# Shaping a minibinder for a GCN5-related N-acetyltransferase

The surface our binder covers is a stretch of β-sheet, with an exposed edge strand and neighbouring helices and loops. It belongs to a GCN5-related N-acetyltransferase from the Parcubacteria group.

The target sequence is: MGKKKDTSLSFAIVLREGDEMIGVTSTRNIDHRQGTAVGGILIGRKDLWGTGVGTEATMLSLYYAFTTLNLRKVCSSVYAFNERSIAYQKKCGFREEGRLIRQHRHEFDWVDEILLAVFAEDFQPLWEKFAKDLPE

The 85-residue minibinder starts as: GFLETLKRGKYEIILFFIRDKGNSKNEAQRALLDQAKPEDRERLKEIAEEALEMLEKMDDEGSFDKDAVIEDVKDRLDIIEEYEQ

In silico complex, binder last:
Amino acid sequence: MGKKKDTSLSFAIVLREGDEMIGVTSTRNIDHRQGTAVGGILIGRKDLWGTGVGTEATMLSLYYAFTTLNLRKVCSSVYAFNERSIAYQKKCGFREEGRLIRQHRHEFDWVDEILLAVFAEDFQPLWEKFAKDLPE
Amino acid sequence: GFLETLKRGKYEIILFFIRDKGNSKNEAQRALLDQAKPEDRERLKEIAEEALEMLEKMDDEGSFDKDAVIEDVKDRLDIIEEYEQ
């Protein structure tokens, strides 16, 4: 009712061995006129954090965004304390575009929000390297 | 294939929700399901149920709009149940 009516997609992230769902990625606010969208990822299996899963899932999501959706820029944001998420997003070509100071209440503190973005032309060579190391 | 997937390395991603801007009757979601075989609809239901369970347990730590995705997953489950009739 009061929700935004955006163009969006959601994907399940599945571990191929055992066919287990481990997370969700979303591509929201898809704007084909501007060639932009907002990406998000959540890995529900905390024991997999730090194993490269965030990087791999993000690479797959971005590949879809830049090839199938033909976007030019994918945006993201993350709380500044989430160093793991920032690190794997930067591995996928995201760069910081801004910082919103004390933007959100989190538990008993006000936290900064980091604005990140990646462009198709910066992603392409990273995908080529990533894809060469993968089985078919 | 019906289930749009991308497989690379250890993981694959499976498209399980679509919304077009301004679509109040979930036409994009229904179009996806109209093309699906019964076994594909069943797998989409399983995915949606697992996603909902996972999302409801997790804290929001940033850019992921958890509440919006939860609402989308619930809408998906309602629609899938129509196709099981």

All structures and verdicts on binding here are computed, and no experiment supports them. Each mutant is made from the working design, the best binder so far, and compared with it. Substitutions are always in the binder.

## The sheet face and its borders

Leucine 55 to lysine would impair recognition of the target: true or false? True, and the predicted loss is large. Binder Leu55, in the second helix, only grazes target Val24 and Leu42, yet with lysine there the binder cannot be placed reliably. A charge is probably costly beside these nonpolar residues, or it may disturb the binder's own fold.

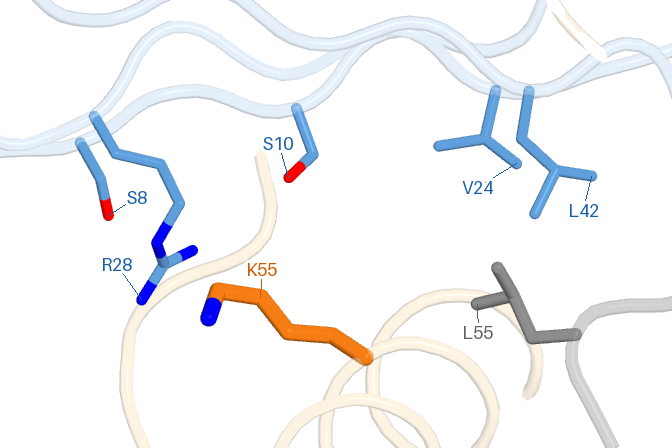
Leucine 55 to lysine is laid onto the earlier pose near target Val24 and Leu42, with the old side chain gray, the new one orange and target residues blue. Throughout, dashed lines are the polar contacts of just the one model drawn; a bond that most other predictions lack is treated as absent in the text.

In the model, do tyrosine 11 to aspartate, arginine 43 to lysine and glutamate 61 to arginine tighten or loosen the complex? Neither, so the working design stays. Binder Asp11 gives up the ring's contacts with target Ile13, Leu15, Ile22 and Val53, and binder Lys43 loses the salt bridge to target Asp19. Binder Arg61 settles against target Trp49 and Asn82, which may compensate.

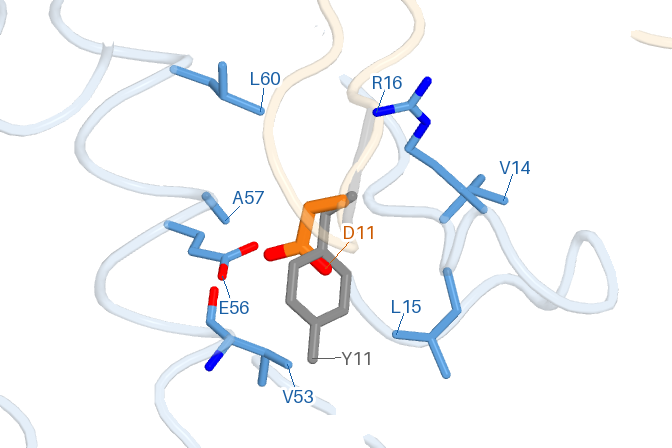
Tyrosine 11 to aspartate is shown with target Leu15, Val53 and Glu56.

Would you class glutamate 71 to proline as affinity-enhancing, affinity-reducing or neutral? It is predicted to enhance affinity, and this mutant becomes the working design. Binder Glu71, in the third helix, forms a salt bridge with target Lys3, whereas proline has no lasting partner. The benefit seems indirect: binder Ile47 now meets target Ala12, and binder Asp59 hydrogen-bonds to target His106. Proline restricts the backbone and may alter how the binder sits.

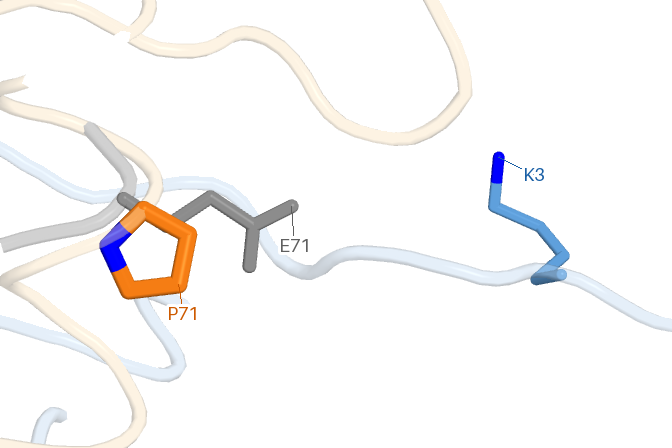
Glutamate 71 to proline is shown with target Lys3.

## The edge strand and the loop across the sheet

Are phenylalanine 16 to tyrosine, alanine 51 to glutamate and glutamate 61 to asparagine deleterious to binding? Yes, severely so in the prediction. Binder Phe16, in the second strand, pairs its backbone with target Ser10 and lies against Phe11, Ala12 and Val24. Tyrosine loses the pairing and most of that contact, perhaps because its hydroxyl is hard to bury. Binder Glu51 also brings a charge against target Val24, so the cause remains open.

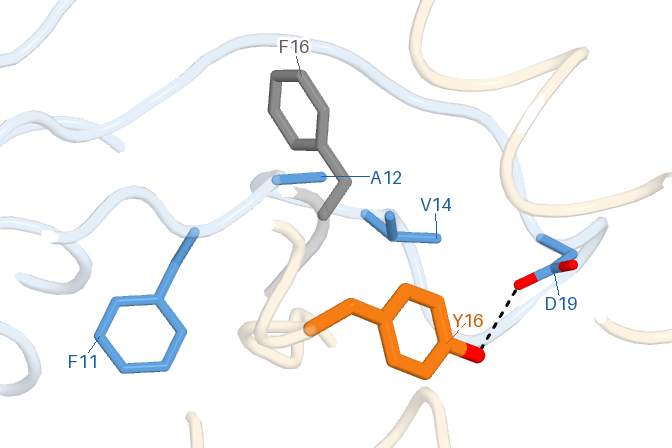
Phenylalanine 16 to tyrosine is shown near target Phe11 and Ala12, with the old binder laid onto the new pose.

Is it true that phenylalanine 17 to serine, serine 63 to glycine and phenylalanine 64 to isoleucine would impair recognition? No, predicted recognition improves, and all three are carried forward. Binder positions 17 and 63 keep their backbone hydrogen bonds to target Ser10 and Ile41. In the binder's loop, Ile64 covers much the same patch as phenylalanine, including target Val24, Ile41 and Leu42. A smaller hydrophobe may fit more comfortably, although no substitution can be credited alone.

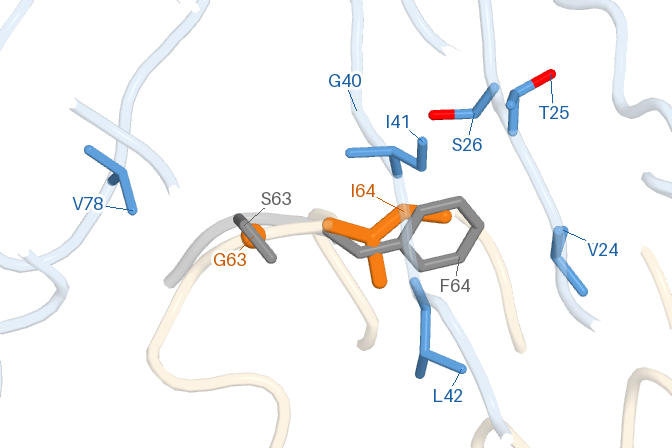
Phenylalanine 64 to isoleucine and serine 63 to glycine are shown with target Val24, Ile41 and Leu42.

Does the complex tighten or loosen with glutamate 12 to aspartate, leucine 15 to valine and aspartate 59 to leucine? The modelled complex loosens greatly. Binder Asp12 gains a salt bridge to target Arg16, but the shorter Val15 on the same binder strand no longer reaches target Leu9. In the loop, binder Leu59 cannot keep the hydrogen bond to target His106. These losses plausibly outweigh the new charge pair.

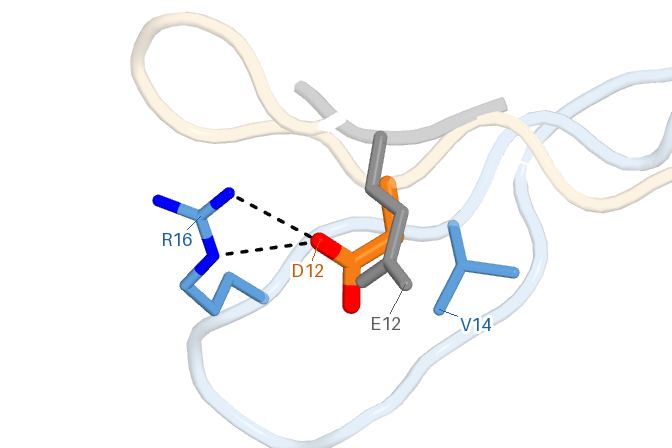
Glutamate 12 to aspartate is shown with target Val14 and Arg16.

Is lysine 21 to proline enhancing, reducing or neutral for affinity? The prediction is neutral, and lysine stays. Binder Lys21 rests against target Asp6 just beyond the paired strands, and proline keeps that contact while adding target Thr7. This loop position appears to tolerate a rigid residue without profiting from it.

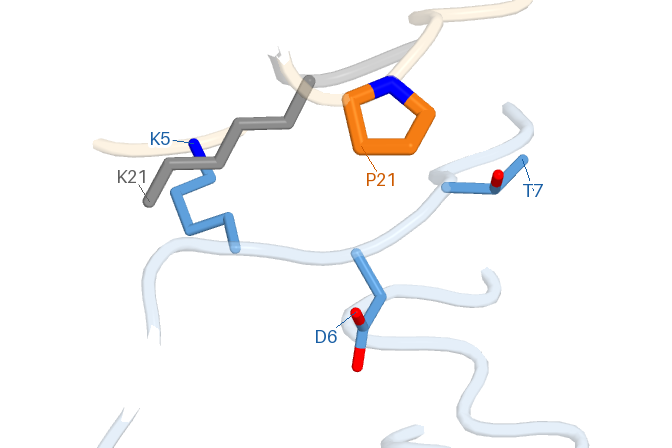
Lysine 21 to proline is shown with target Lys5, Asp6 and Thr7.

Do alanine 51 to glycine and isoleucine 64 to glutamate harm binding? Yes, the computed harm is large. Binder Glu64 gains a hydrogen bond to target Ser26 and a salt bridge to target Arg28, but leaves target Val24 and holds a charge against Ile41 and Leu42. Stripping water from that carboxylate probably costs more than the new bonds repay. Glycine may also destabilize the binder's second helix.

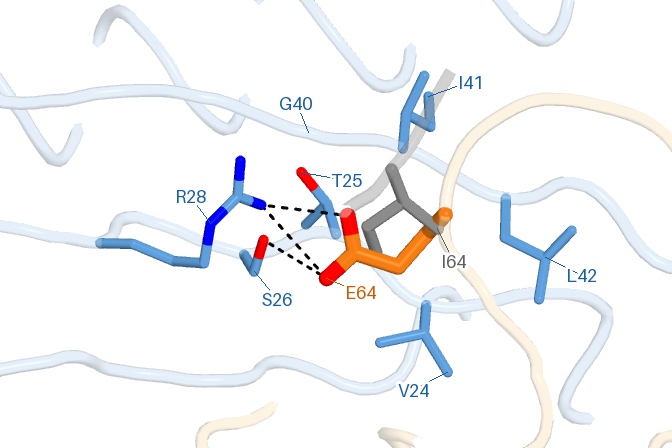
Isoleucine 64 to glutamate is shown with target Val24, Ser26, Arg28 and Leu42.

Isoleucine 13 to asparagine, leucine 15 to valine and glutamate 50 to tyrosine would impair recognition: do you agree? The model does, by a wide margin, and finds no dependable arrangement for the pair. Binder Ile13 normally nestles among target Phe11, Ile13 and Leu60, where a polar amide would probably lack partners. Shortening binder Leu15 and changing binder Glu50, beside target Met21, may contribute too.

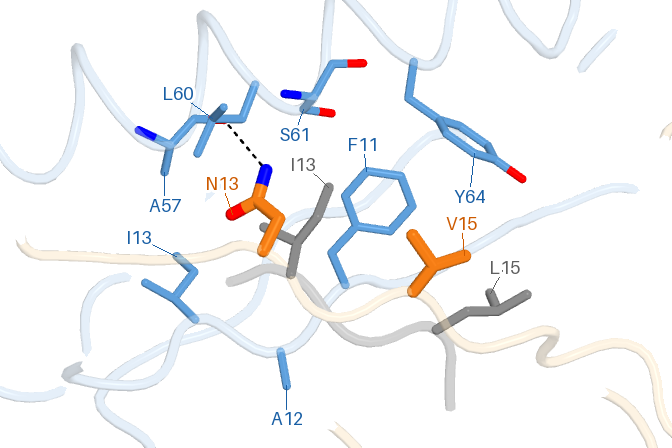
Isoleucine 13 to asparagine and leucine 15 to valine are shown with target Phe11, Ile13 and Leu60.

What about glutamate 12 to lysine with isoleucine 13 to leucine: tighter or looser? The modelled complex tightens, and both join the working design. Binder Glu12 lies near the like charge of target Asp19, and lysine replaces that pairing with a salt bridge while also touching target Val14. Binder Leu13 keeps the same nonpolar neighbours as isoleucine. The charge reversal is an appealing explanation, but it is not tested alone.

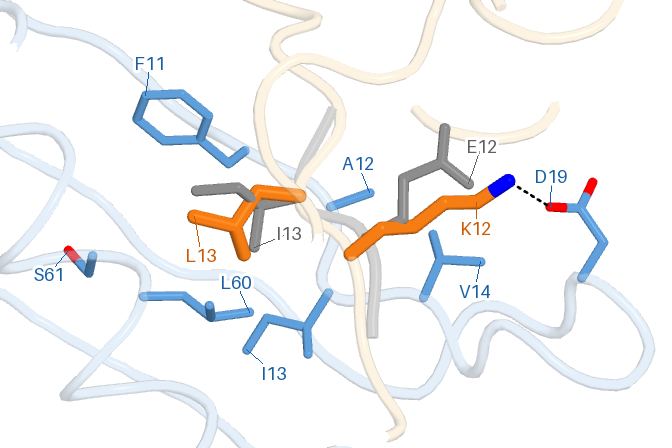
Isoleucine 13 to leucine and glutamate 12 to lysine are shown with target Phe11, Val14, Asp19 and Leu60.

## The second helix and the loop beyond it

How would you classify glutamate 50 to asparagine, methionine 54 to isoleucine and glycine 62 to glutamine? Together they reduce predicted affinity. Binder Met54 stretches across target Met21, Ile22, Gly23, Leu42 and Gly44, while isoleucine reaches only Met21 and Leu42. Binder Asn50 also draws away from target Met21. New contacts from binder Gln62 to target Leu42, Ile43 and Trp49 apparently do not make up the difference.

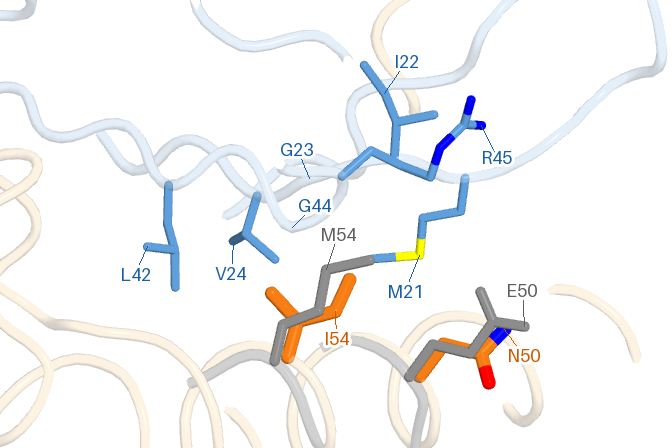
Methionine 54 to isoleucine and glutamate 50 to asparagine are shown with target Met21, Gly23 and Leu42.

Are methionine 54 to isoleucine and glycine 62 to glutamine deleterious as a pair? Yes, predicted binding again weakens, so the loss does not require the change at position 50. Binder Ile54 now touches only target Leu42. Flexible methionine may follow this surface better than a branched side chain, or the binder's loop may need glycine's freedom at position 62.

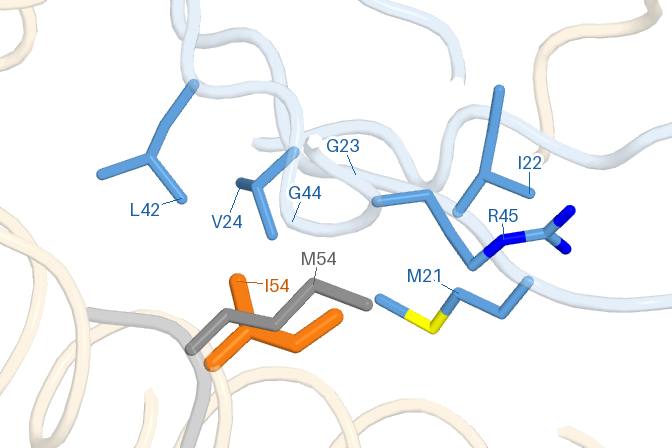
Methionine 54 to isoleucine is shown with target Met21, Gly23, Leu42 and Gly44.

Would arginine 19 to valine and glutamate 61 to valine impair recognition? No, predicted recognition holds steady, and neither is adopted. Binder position 19 pairs with target Ser8 through its backbone, which valine can also do. Binder Val61 loses a backbone bond to target Tyr79 but stays against Phe81 and Asn82. Neither charge appears essential.

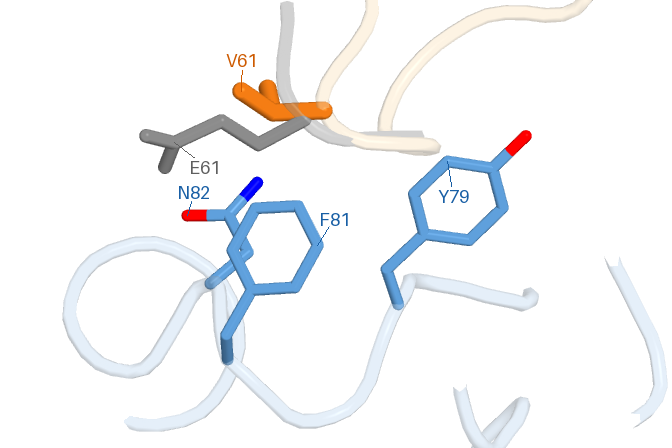
Glutamate 61 to valine is shown with target Tyr79, Phe81 and Asn82.

## The hairpin and the supporting helices

Do glycine 9 to arginine, leucine 55 to isoleucine and alanine 68 to glutamate tighten or loosen the modelled complex? They loosen it. Binder Arg9, in the turn between the strands, gains a salt bridge to target Glu56, but binder Thr5 and Leu6 lose contact with target Tyr64 and Tyr63, respectively. Binder Glu68 scarcely reaches target Arg28, which alanine touches. Replacing the turn's glycine may shift the first strand, though the other substitutions could matter too.

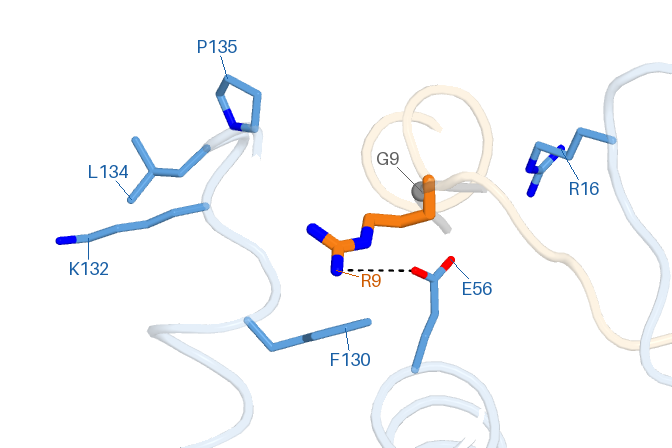
Glycine 9 to arginine is shown with target Arg16, Glu56 and Phe130.

Where do arginine 8 to asparagine, aspartate 65 to glutamine and valine 69 to tyrosine fall: enhancing, reducing or neutral? They sharply reduce predicted affinity. Binder Arg8 lies along target Trp127, Ala131 and Leu134 and forms a salt bridge with Glu136, whereas asparagine merely touches target Pro135 and Glu136. Binder Gln65 loses the salt bridge to target Arg28. A new hydrogen bond from binder Tyr69 to target Ser26 seems a poor exchange.

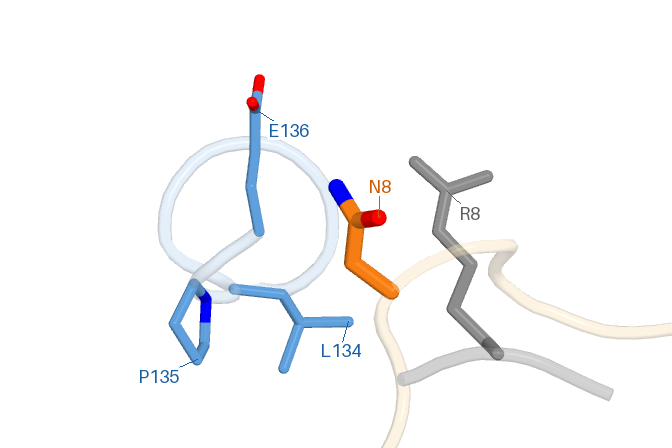
Arginine 8 to asparagine is shown near target Leu134, Pro135 and Glu136, with the old binder laid onto the new pose.

Is isoleucine 47 to leucine deleterious to binding? No, it is predicted to be neutral, and isoleucine stays. From the binder's second helix, either side chain reaches target Ala12 and Met21. Nonpolar bulk seems to matter more here than the position of the branch.

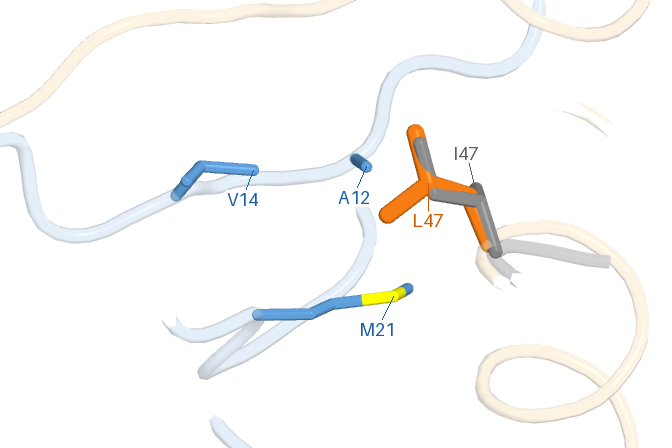
Isoleucine 47 to leucine is shown with target Ala12, Val14 and Met21.

Lysine 10 to phenylalanine and valine 69 to threonine would impair recognition: true or false? True, according to the model. In the turn, binder Phe10 keeps the backbone bond to target Arg16 and meets Pro135, but forfeits lysine's salt bridge to target Glu56. Binder position 69 hardly engages the target either way, making the lost charge pair the likelier cause.

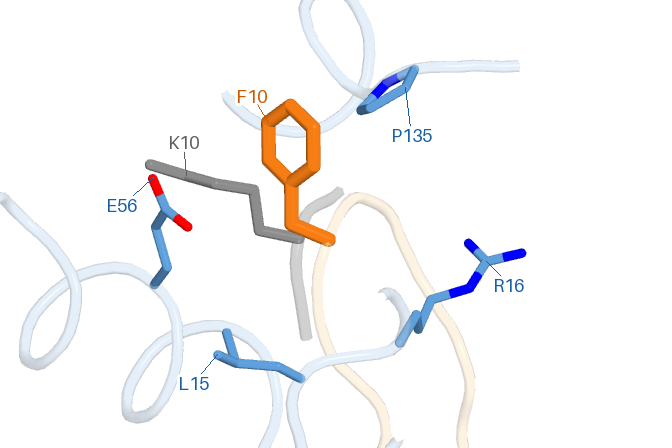
Lysine 10 to phenylalanine is shown with target Arg16, Glu56 and Pro135.

Is the complex tighter or looser after leucine 6 to alanine, leucine 15 to phenylalanine and serine 17 to proline? It is predicted to be much looser. Proline has no amide hydrogen, and binder position 17 loses its backbone pairing with target Ser10. Binder Ala6 gives up target Leu60 and Tyr63, while binder Phe15 still meets target Leu9 and Phe11. The interrupted pairing and lost helix contacts are both plausible causes.

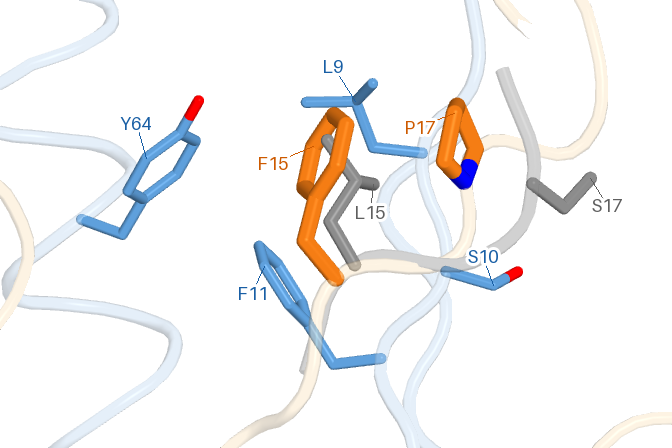
Leucine 15 to phenylalanine and serine 17 to proline are shown with target Leu9, Ser10 and Phe11.

## The whole interface

The best design overall carries Lys12, Leu13, Ser17, Gly63, Ile64 and Pro71. Its interface is modelled with confidence and is predicted to be far better than the starting one.

Its sequence is: GFLETLKRGKYKLILFSIRDKGNSKNEAQRALLDQAKPEDRERLKEIAEEALEMLEKMDDEGGIDKDAVIPDVKDRLDIIEEYEQ

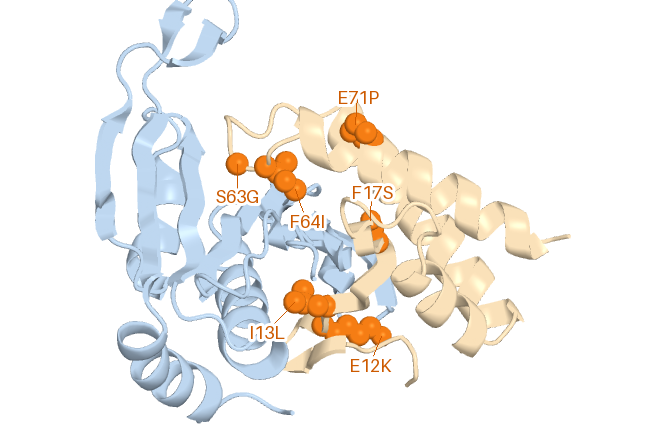
The final complex shows the target in pale blue and the binder in pale orange, with side chains that differ from the start as orange spheres.

What, then, does this target want? The predictions favor a binder strand that pairs with the target's edge from Ser8 to Val14 and carries nonpolar side chains: Leu13 or Ile13, Leu15 and Phe16. Across the sheet face they favor binder Met54, an aliphatic residue at 47 and a hydrophobe such as isoleucine at 64. Around these they favor complementary charges, with binder Arg8, Lys10, Lys12 and Asp65 facing target Glu136, Glu56, Asp19 and Arg28, respectively.

They argue against lysine at binder position 55, glutamate at 64, polar groups at 13 or 16, proline within the paired strand and replacement of the glycines at 9 and 62. Most of these lessons are inferred from combined substitutions. The most direct predicted preferences are for leucine over lysine at 55 and proline over glutamate at 71, although neither preferred residue makes much contact with the target.